# Designing a minibinder against the phosphohistidine phosphatase SixA

Target, SixA from Pseudomonadota: MQRIFWRHAQAAWAANDLERPLTEVGRLQAQAAADWLKDQDIDFPLYTSEARRAQETGRYYAEPKQKLSGLNPDGNIAAVYAALAQIQDETAVIVGHLPWLGKIVGEFLEKPSGYIEVNTAEIFWLEQKDGIWQLKGHFAG

Starting binder, 77 residues: MNDLEELKKKYSKEISLEQFEGLLEKFPNPDSPSVAKELFDSFVNFKKTGEIEIPEFFSKSEKEKNKEAMKEVVKLK

Structure prediction before any mutation:
Amino acid sequence: MQRIFWRHAQAAWAANDLERPLTEVGRLQAQAAADWLKDQDIDFPLYTSEARRAQETGRYYAEPKQKLSGLNPDGNIAAVYAALAQIQDETAVIVGHLPWLGKIVGEFLEKPSGYIEVNTAEIFWLEQKDGIWQLKGHFAG
Amino acid sequence: MNDLEELKKKYSKEISLEQFEGLLEKFPNPDSPSVAKELFDSFVNFKKTGEIEIPEFFSKSEKEKNKEAMKEVVKLK
Repeated sequence: MQRIFWRHAQAAWAANDLERPLTEVGRLQAQAAADWLKDQDIDFPLYTSEARRAQETGRYYAEPKQKLSGLNPDGNIAAVYAALAQIQDETAVIVGHLPWLGKIVGEFLEKPSGYIEVNTAEIFWLEQKDGIWQLKGHFAG
Repeated sequence: MNDLEELKKKYSKEISLEQFEGLLEKFPNPDSPSVAKELFDSFVNFKKTGEIEIPEFFSKSEKEKNKEAMKEVVKLK
């Protein structure tokens, strides 16, 4: 099983949080991250939160197969795990948000803190082998 | 309703309008409303105690940018 976790790129402020667009810098970040995914010959189905910034980030790579409200910003960790469990694909790219994205990756990789620091547009490519998650690839953002 | 107006109203007793606008201009864009609230709470605590504590989930560079922004904005009236 493979899961690619991708923090959304830099976003602007907007009156409605879910409608916040990417900044100009964010668009450059998202394009660079998407180019990296393509250079790895990745063609995994894309999942995002409902937030515009997550969808815009992911769209540099592909159209979202599904938008999952459980991945939304400020979702609790139980809702995030439930949303991830709905993904039936063997491989997936998932665009999400801090703090939950750093916690999920940190827990999967069994980091001592239970958490990792993640930059905007940063990518963590995880693979599960023999019940153990390992870092297979990384794009720093 | 306007998430920015709700945030502004929430902190209106503790953060001046000029400081609020300065934080919006200078903070890196937070991932969510709760992350924004933590940054504003951190700024309020900084005004009260002189200590800056940025949420640990930010990268080192984001933490430094947030600290720099708070130090600049606190000087506004």

The site is built mostly from target loops. It includes the stretch from Gln10 to Asp17, the basic residues Arg7, Arg20 and Arg53, the hydrophobic pair Leu98 and Pro99, and an edge around Tyr115 and Glu117.

Every structure here, and every verdict on whether binding rises, falls or holds, comes from computation rather than measurement. Each variant makes substitutions in the working design, the best binder so far.

## 1. D31N+E62G

Binder Asp31, in a loop, and Glu62, in helix 4, both form salt bridges with target Arg7. Asp31 also hydrogen-bonds to target His8. Is D31N+E62G predicted to strengthen or weaken binding?

Prediction: Weaken it. The variant cannot be placed reliably on the target. Removing both negative charges beside Arg7 is a plausible cause, though their effects cannot be separated.

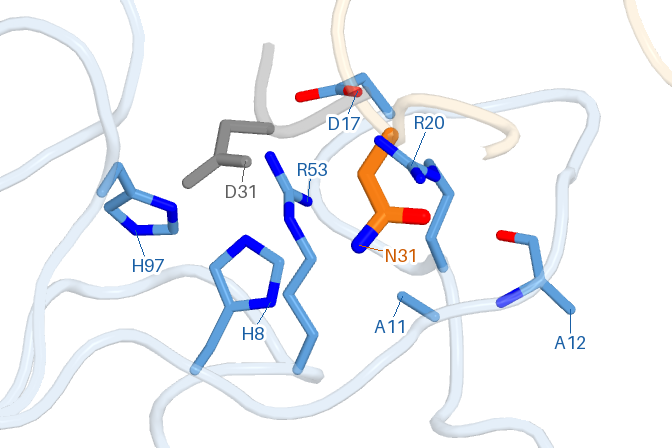
D31N, with the variant laid onto the earlier pose near target His8, Arg20 and Arg53; the old side chain is gray, the new one orange and target residues blue. In every panel, a dashed line is a polar contact in that particular model; the text goes by what most predictions agree on, which may be fewer bonds.

## 2. F57Y

Binder Phe57, in a loop, rests against target Leu98, Pro99 and Tyr115. How would F57Y change modelled engagement?

Prediction: It leaves engagement about the same. Tyrosine keeps only the Pro99 contact, which suggests the others matter little. Phenylalanine stays.

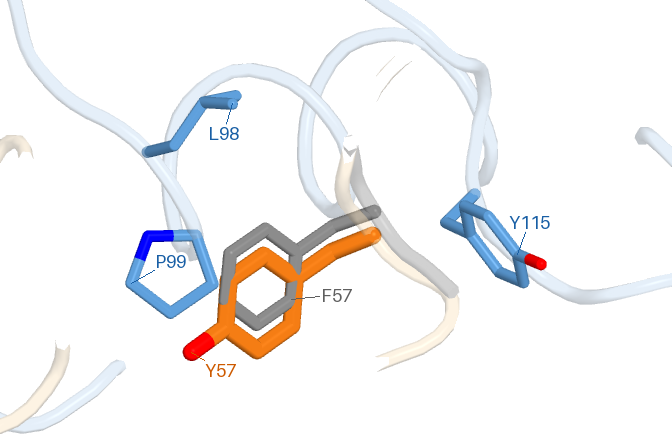
F57Y beside target Leu98, Pro99 and Tyr115.

## 3. P33Y

Binder Pro33, in helix 3, touches only target Asp17. Would P33Y make a stronger or a weaker candidate?

Prediction: Much stronger, it seems. Tyr33 lies against target Trp13, Asp17 and Arg20 and hydrogen-bonds to the Ala14 backbone. Its own backbone bonds to Asp17, something proline's nitrogen cannot do. The ring probably fills space that proline left empty, outweighing some lost bonds to target Asp74. P33Y joins the working design.

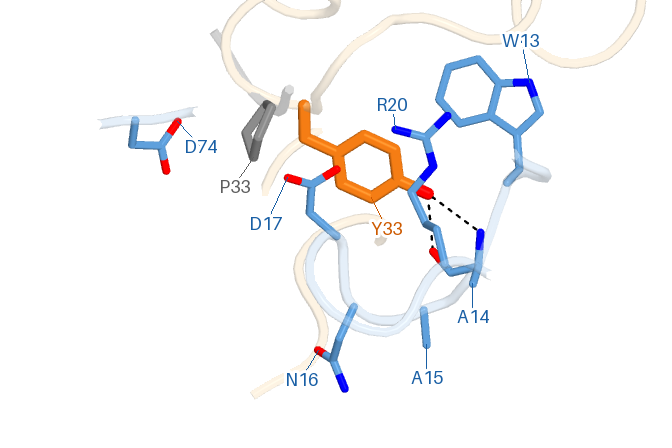
P33Y among target Trp13, Ala14, Asp17 and Arg20.

## 4. E56D+K60M

Binder Glu56, in a loop, grazes target Tyr115, while Lys60, in helix 4, bonds through its backbone to target Glu117. What affinity change is expected for E56D+K60M?

Prediction: A large decrease. No dependable pose emerges. Losing a positive charge near Glu117 may contribute, but these light contacts hardly explain so large a drop.

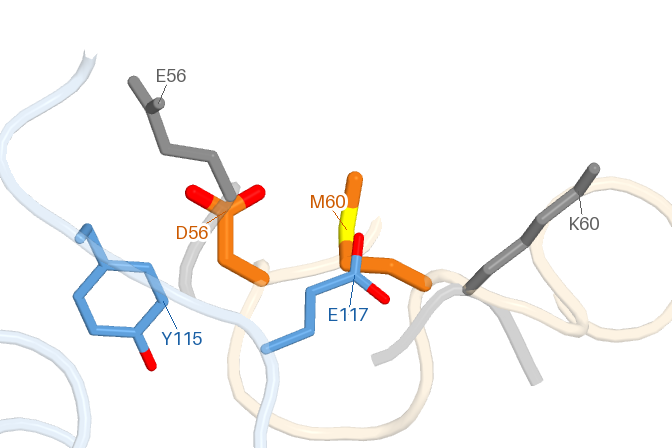
E56D and K60M near target Tyr115 and Glu117.

## 5. L4V+S34N

Binder Leu4, in helix 1, contacts target Trp13 and Ala15. Ser34, in helix 3, hydrogen-bonds to target Asp74. Does L4V+S34N enhance predicted binding?

Prediction: No, it greatly reduces it, and the pose becomes uncertain. Valine may be too short to reach Trp13, or asparagine too large beside Asp74.

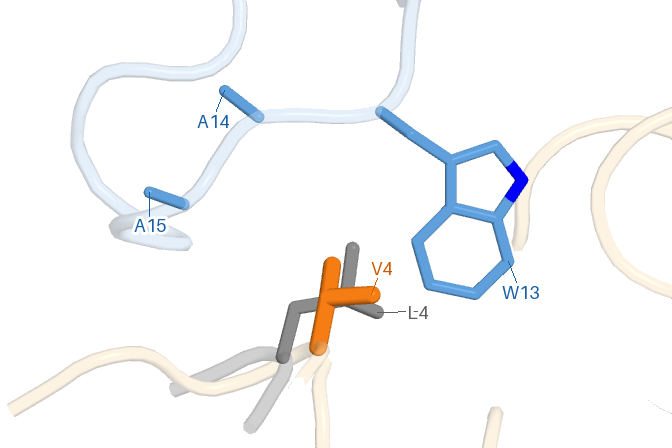
L4V beside target Trp13, Ala14 and Ala15.

## 6. N2D+Y33L

Binder Asn2, just before helix 1, touches target Ala15, and Tyr33 spans target Trp13, Ala14, Asp17 and Arg20. Is the binder predicted to bind better with N2D+Y33L?

Prediction: No, worse. Asp2 keeps the Ala15 contact, but Leu33 reaches only Asp17. The missing ring and hydroxyl are the likelier cause, although N2D could contribute.

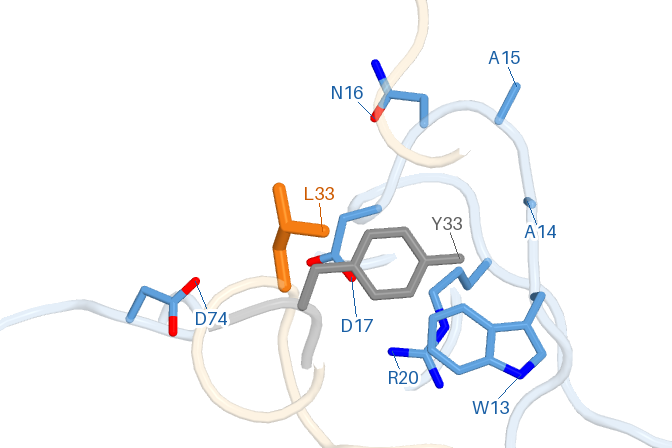
Y33L among target Trp13, Ala14, Asp17 and Arg20.

## 7. E62Y

Binder Glu62 pairs its charge with target Arg7. Is E62Y predicted to strengthen or weaken binding?

Prediction: Weaken it. Tyr62 finds no lasting contact, and neighboring binder Lys63 loses its salt bridge to target Glu117. A neutral ring apparently cannot replace the carboxylate here.

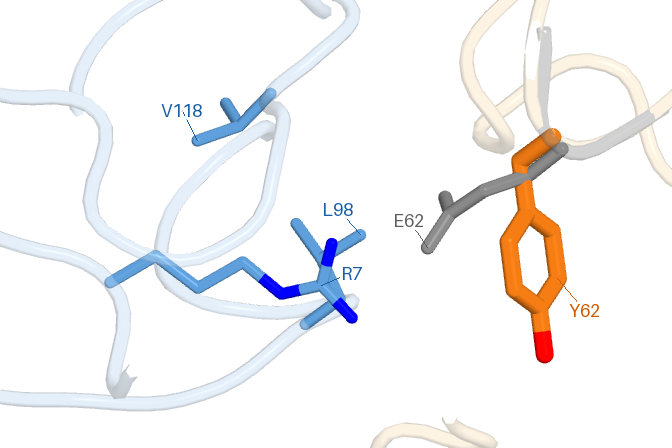
E62Y near target Arg7, Leu98 and Val118.

## 8. M1H+D31N

Binder Met1 only brushes target Asn16. Asp31 nestles among target Arg7, His8, His97 and Leu98, with backbone bonds to His8, Arg20 and Arg53. How would M1H+D31N change modelled engagement?

Prediction: It weakens engagement. His1 remains marginal. Asn31 trades the Arg7 salt bridge for a hydrogen bond and loses His8, His97 and Arg20. This basic pocket probably prefers a full negative charge, though D31N is not tested alone.

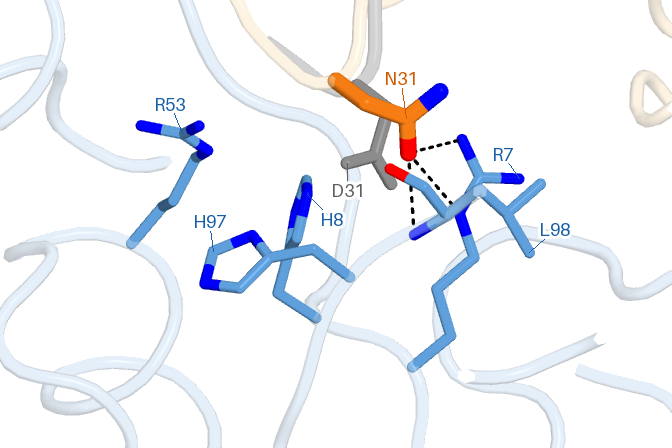
D31N among target Arg7, His8, Arg53, His97 and Leu98.

## 9. D3E+N29F

Binder Asp3, in helix 1, hydrogen-bonds along target Ala15 to Asp17. Asn29, in a loop, touches target Gln10 and Ala11 and bonds to the Ala11 backbone. Would D3E+N29F make a stronger or a weaker candidate?

Prediction: Far stronger, it seems. Glu3 repeats aspartate's contacts. Phe29 gives up the hydrogen bond but spreads across target Gln10, Ala11, Ala12, Trp13 and Thr23. Covering this fairly nonpolar surface may explain the gain, but neither substitution is isolated. Both enter the working design.

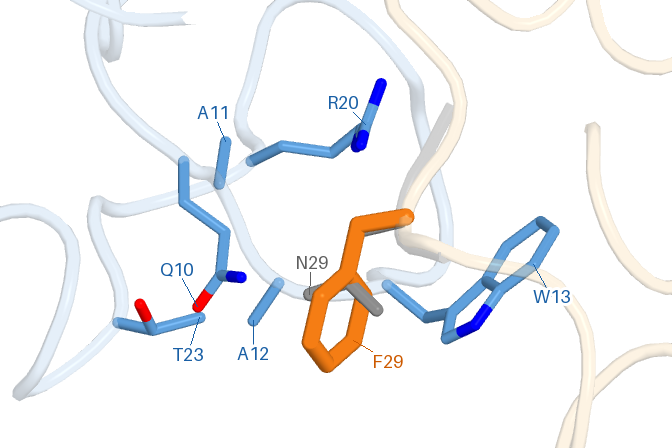
N29F against target Gln10, Ala11, Ala12, Trp13 and Thr23.

## 10. V35Q

Binder Val35, in helix 3, sits at the fringe of target Leu98 and Pro99. What affinity change is expected for V35Q?

Prediction: A large decrease. Gln35 bonds to the Leu98 backbone, but binder Asp31 loses its packing against target Arg7 and its backbone bond to His8. The longer, polar side chain may unsettle that anchor, so the added hydrogen bond does not pay.

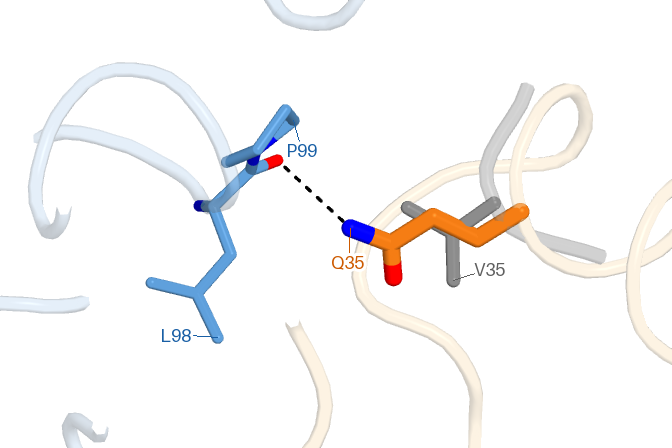
V35Q beside target Leu98 and Pro99.

## 11. L24I

Binder Leu24, in helix 2, leans on target Trp13 and bonds to it through the backbone. Does L24I enhance predicted binding?

Prediction: No, it is essentially unaltered. Isoleucine preserves both interactions, as might be expected of a similarly sized hydrophobic residue. Leucine stays.

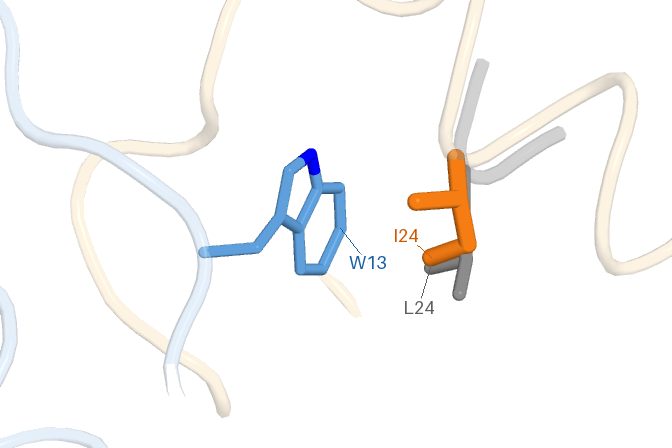
L24I beside target Trp13.

## 12. E3D+S59P

Binder Glu3 runs along target Ala15 to Asp17, and Ser59, in the loop before helix 4, contacts target Glu117. Is the binder predicted to bind better with E3D+S59P?

Prediction: No, much worse. Asp3 loses Asn16, and Pro59 scarcely meets Glu117. Binder Leu24 and Phe29 also lose interactions with target Trp13. Proline's rigidity may shift the binder, but E3D could share the blame.

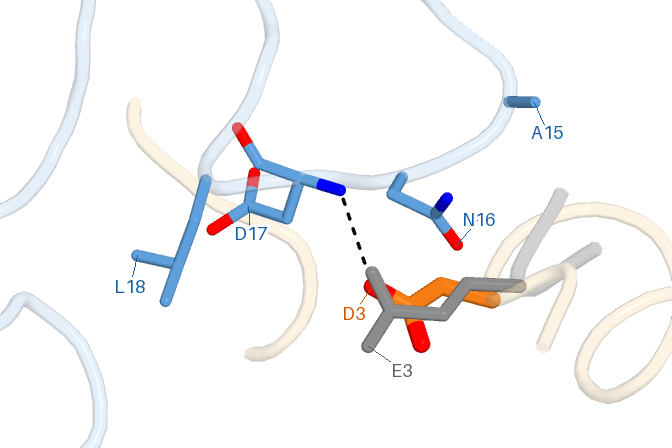
E3D along target Ala15, Asn16, Asp17 and Leu18.

## 13. F57Y+S59P

Binder Phe57 now touches just target Pro99, while Ser59 lies against target Glu117. Is F57Y+S59P predicted to strengthen or weaken binding?

Prediction: Weaken it greatly. Tyr57 keeps Pro99, Pro59 only skims Glu117, and binder Phe29 loses target Ala11, Ala12 and Trp13. Since F57Y was neutral earlier, suspicion falls on proline, whose effect may spread across the interface.

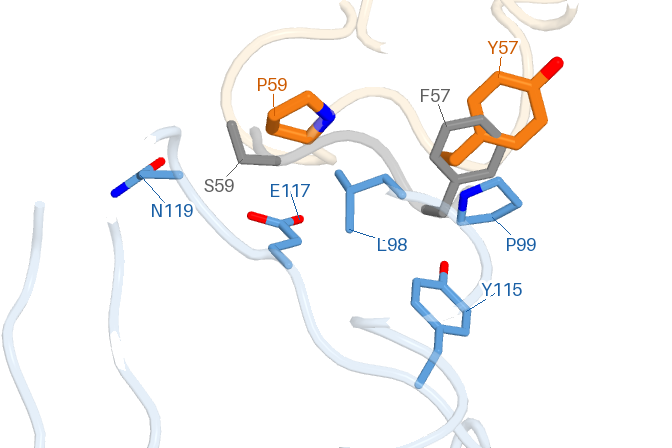
F57Y and S59P near target Pro99, Tyr115 and Glu117.

## 14. F57Y

Here binder Phe57, resting on target Pro99, is the only residue changed. How would F57Y alter modelled engagement in the current working design?

Prediction: It makes no real difference. Tyr57 touches target Leu98 and Pro99, and phenylalanine is retained. This points to S59P as the source of the previous variant's loss.

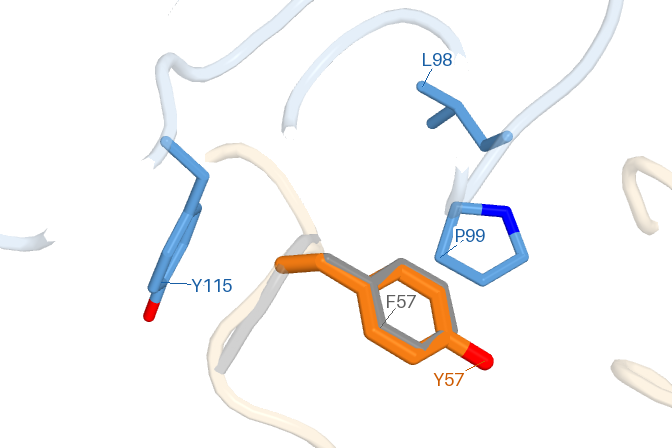
F57Y near target Leu98, Pro99 and Tyr115.

## 15. E3D+E68K

Binder Glu3 bonds along target Ala15 to Asp17, whereas Glu68, in helix 4, has no persistent target contact. Would E3D+E68K make a stronger or a weaker candidate?

Prediction: Weaker, it seems. Asp3 keeps the same contacts and Lys68 makes no steady ones, while binder Tyr33 loses its touch on target Asn16. The contacts do little to explain the decline, and either substitution could be responsible.

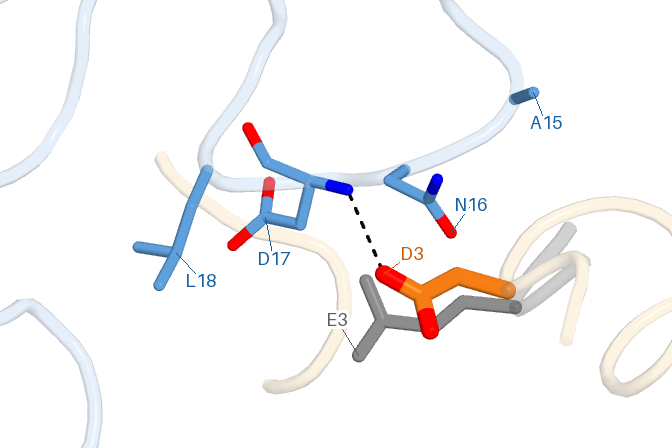
E3D beside target Ala15, Asn16 and Asp17.

## 16. P30F+K60R

Binder Pro30, in a loop, lies against target Trp13 and bonds through its backbone to Arg20. Lys60 is only just in touch with target Glu117. What affinity change is expected for P30F+K60R?

Prediction: A large decrease. Phe30 keeps proline's contacts and Arg60 bonds to Glu117 through its backbone, but binder Phe29 loses target Ala11, Ala12 and Thr23. Proline may hold the loop in shape for its neighbor, though K60R cannot be excluded.

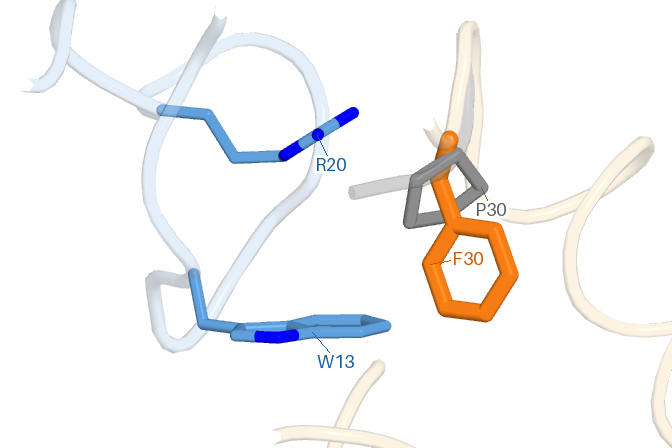
P30F beside target Trp13 and Arg20.

## 17. Y33L

Binder Tyr33 contacts target Trp13, Asn16, Asp17 and Arg20 and bonds to the Ala14 backbone. Does Y33L enhance predicted binding?

Prediction: No, it sharply reduces it. Leu33 holds only Asp17, and binder Asp31 loses some of its grip on target Arg7 and Arg20. Leucine keeps the backbone bond to Asp17, so tyrosine's advantage probably lies in its ring and hydroxyl.

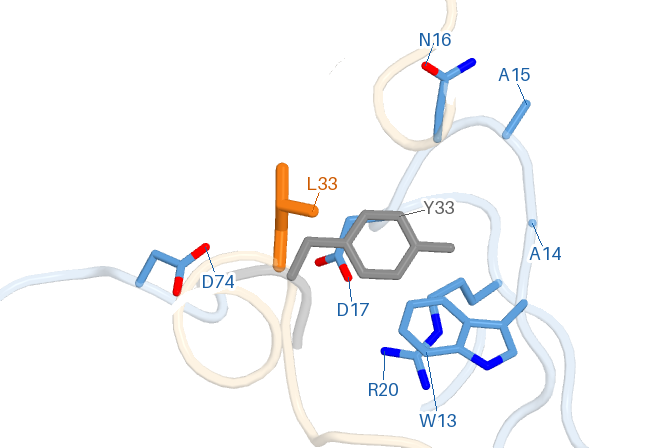
Y33L near target Trp13, Asn16, Asp17 and Arg20.

## What this target wants from a binder

The best design comes from variant 9 and carries D3E+N29F+P33Y. Its interface is modelled with confidence, and it is predicted to bind far better than the starting binder.

Final binder: MNELEELKKKYSKEISLEQFEGLLEKFPFPDSYSVAKELFDSFVNFKKTGEIEIPEFFSKSEKEKNKEAMKEVVKLK

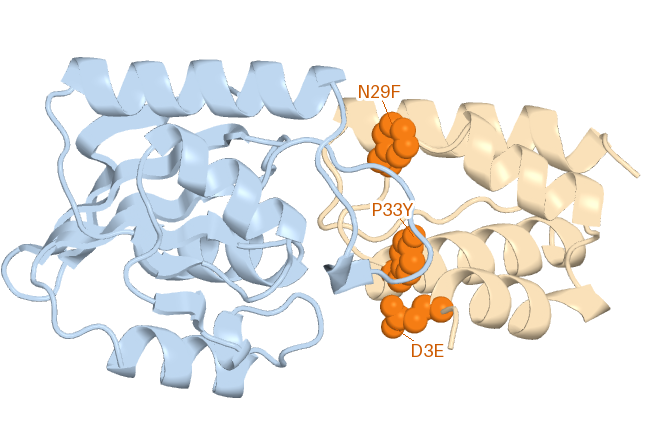
The final complex, with the target pale blue, the binder pale orange and the side chains that differ from the start as orange spheres.

The predictions favor surrounding target Trp13 with aromatic and hydrophobic side chains. The clearest case is tyrosine at binder position 33, which packs broadly and bonds to the target backbone. Phenylalanine at 29 covers the adjoining surface, though it arrives together with Glu3. Binder Leu4, Leu24, Pro30 and Ala36 complete the packing around Trp13.

They also favor acidic residues facing target Arg7: aspartate at binder position 31 and glutamate at 62. At the margins, Glu3 follows the target backbone and Ser34 bonds to target Asp74. There is some freedom at position 24, which accepts leucine or isoleucine, and at 57, which accepts phenylalanine or tyrosine.

The predictions argue against neutralizing the acids facing Arg7, and against leucine or proline at 33, glutamine at 35 and proline at 59. Changes at 4, 30, 34, 56 and 60 fare badly in pairs, so their individual costs remain uncertain. Overall, the favored substitutions add contact while leaving binder residues 29 to 33 seated on the target.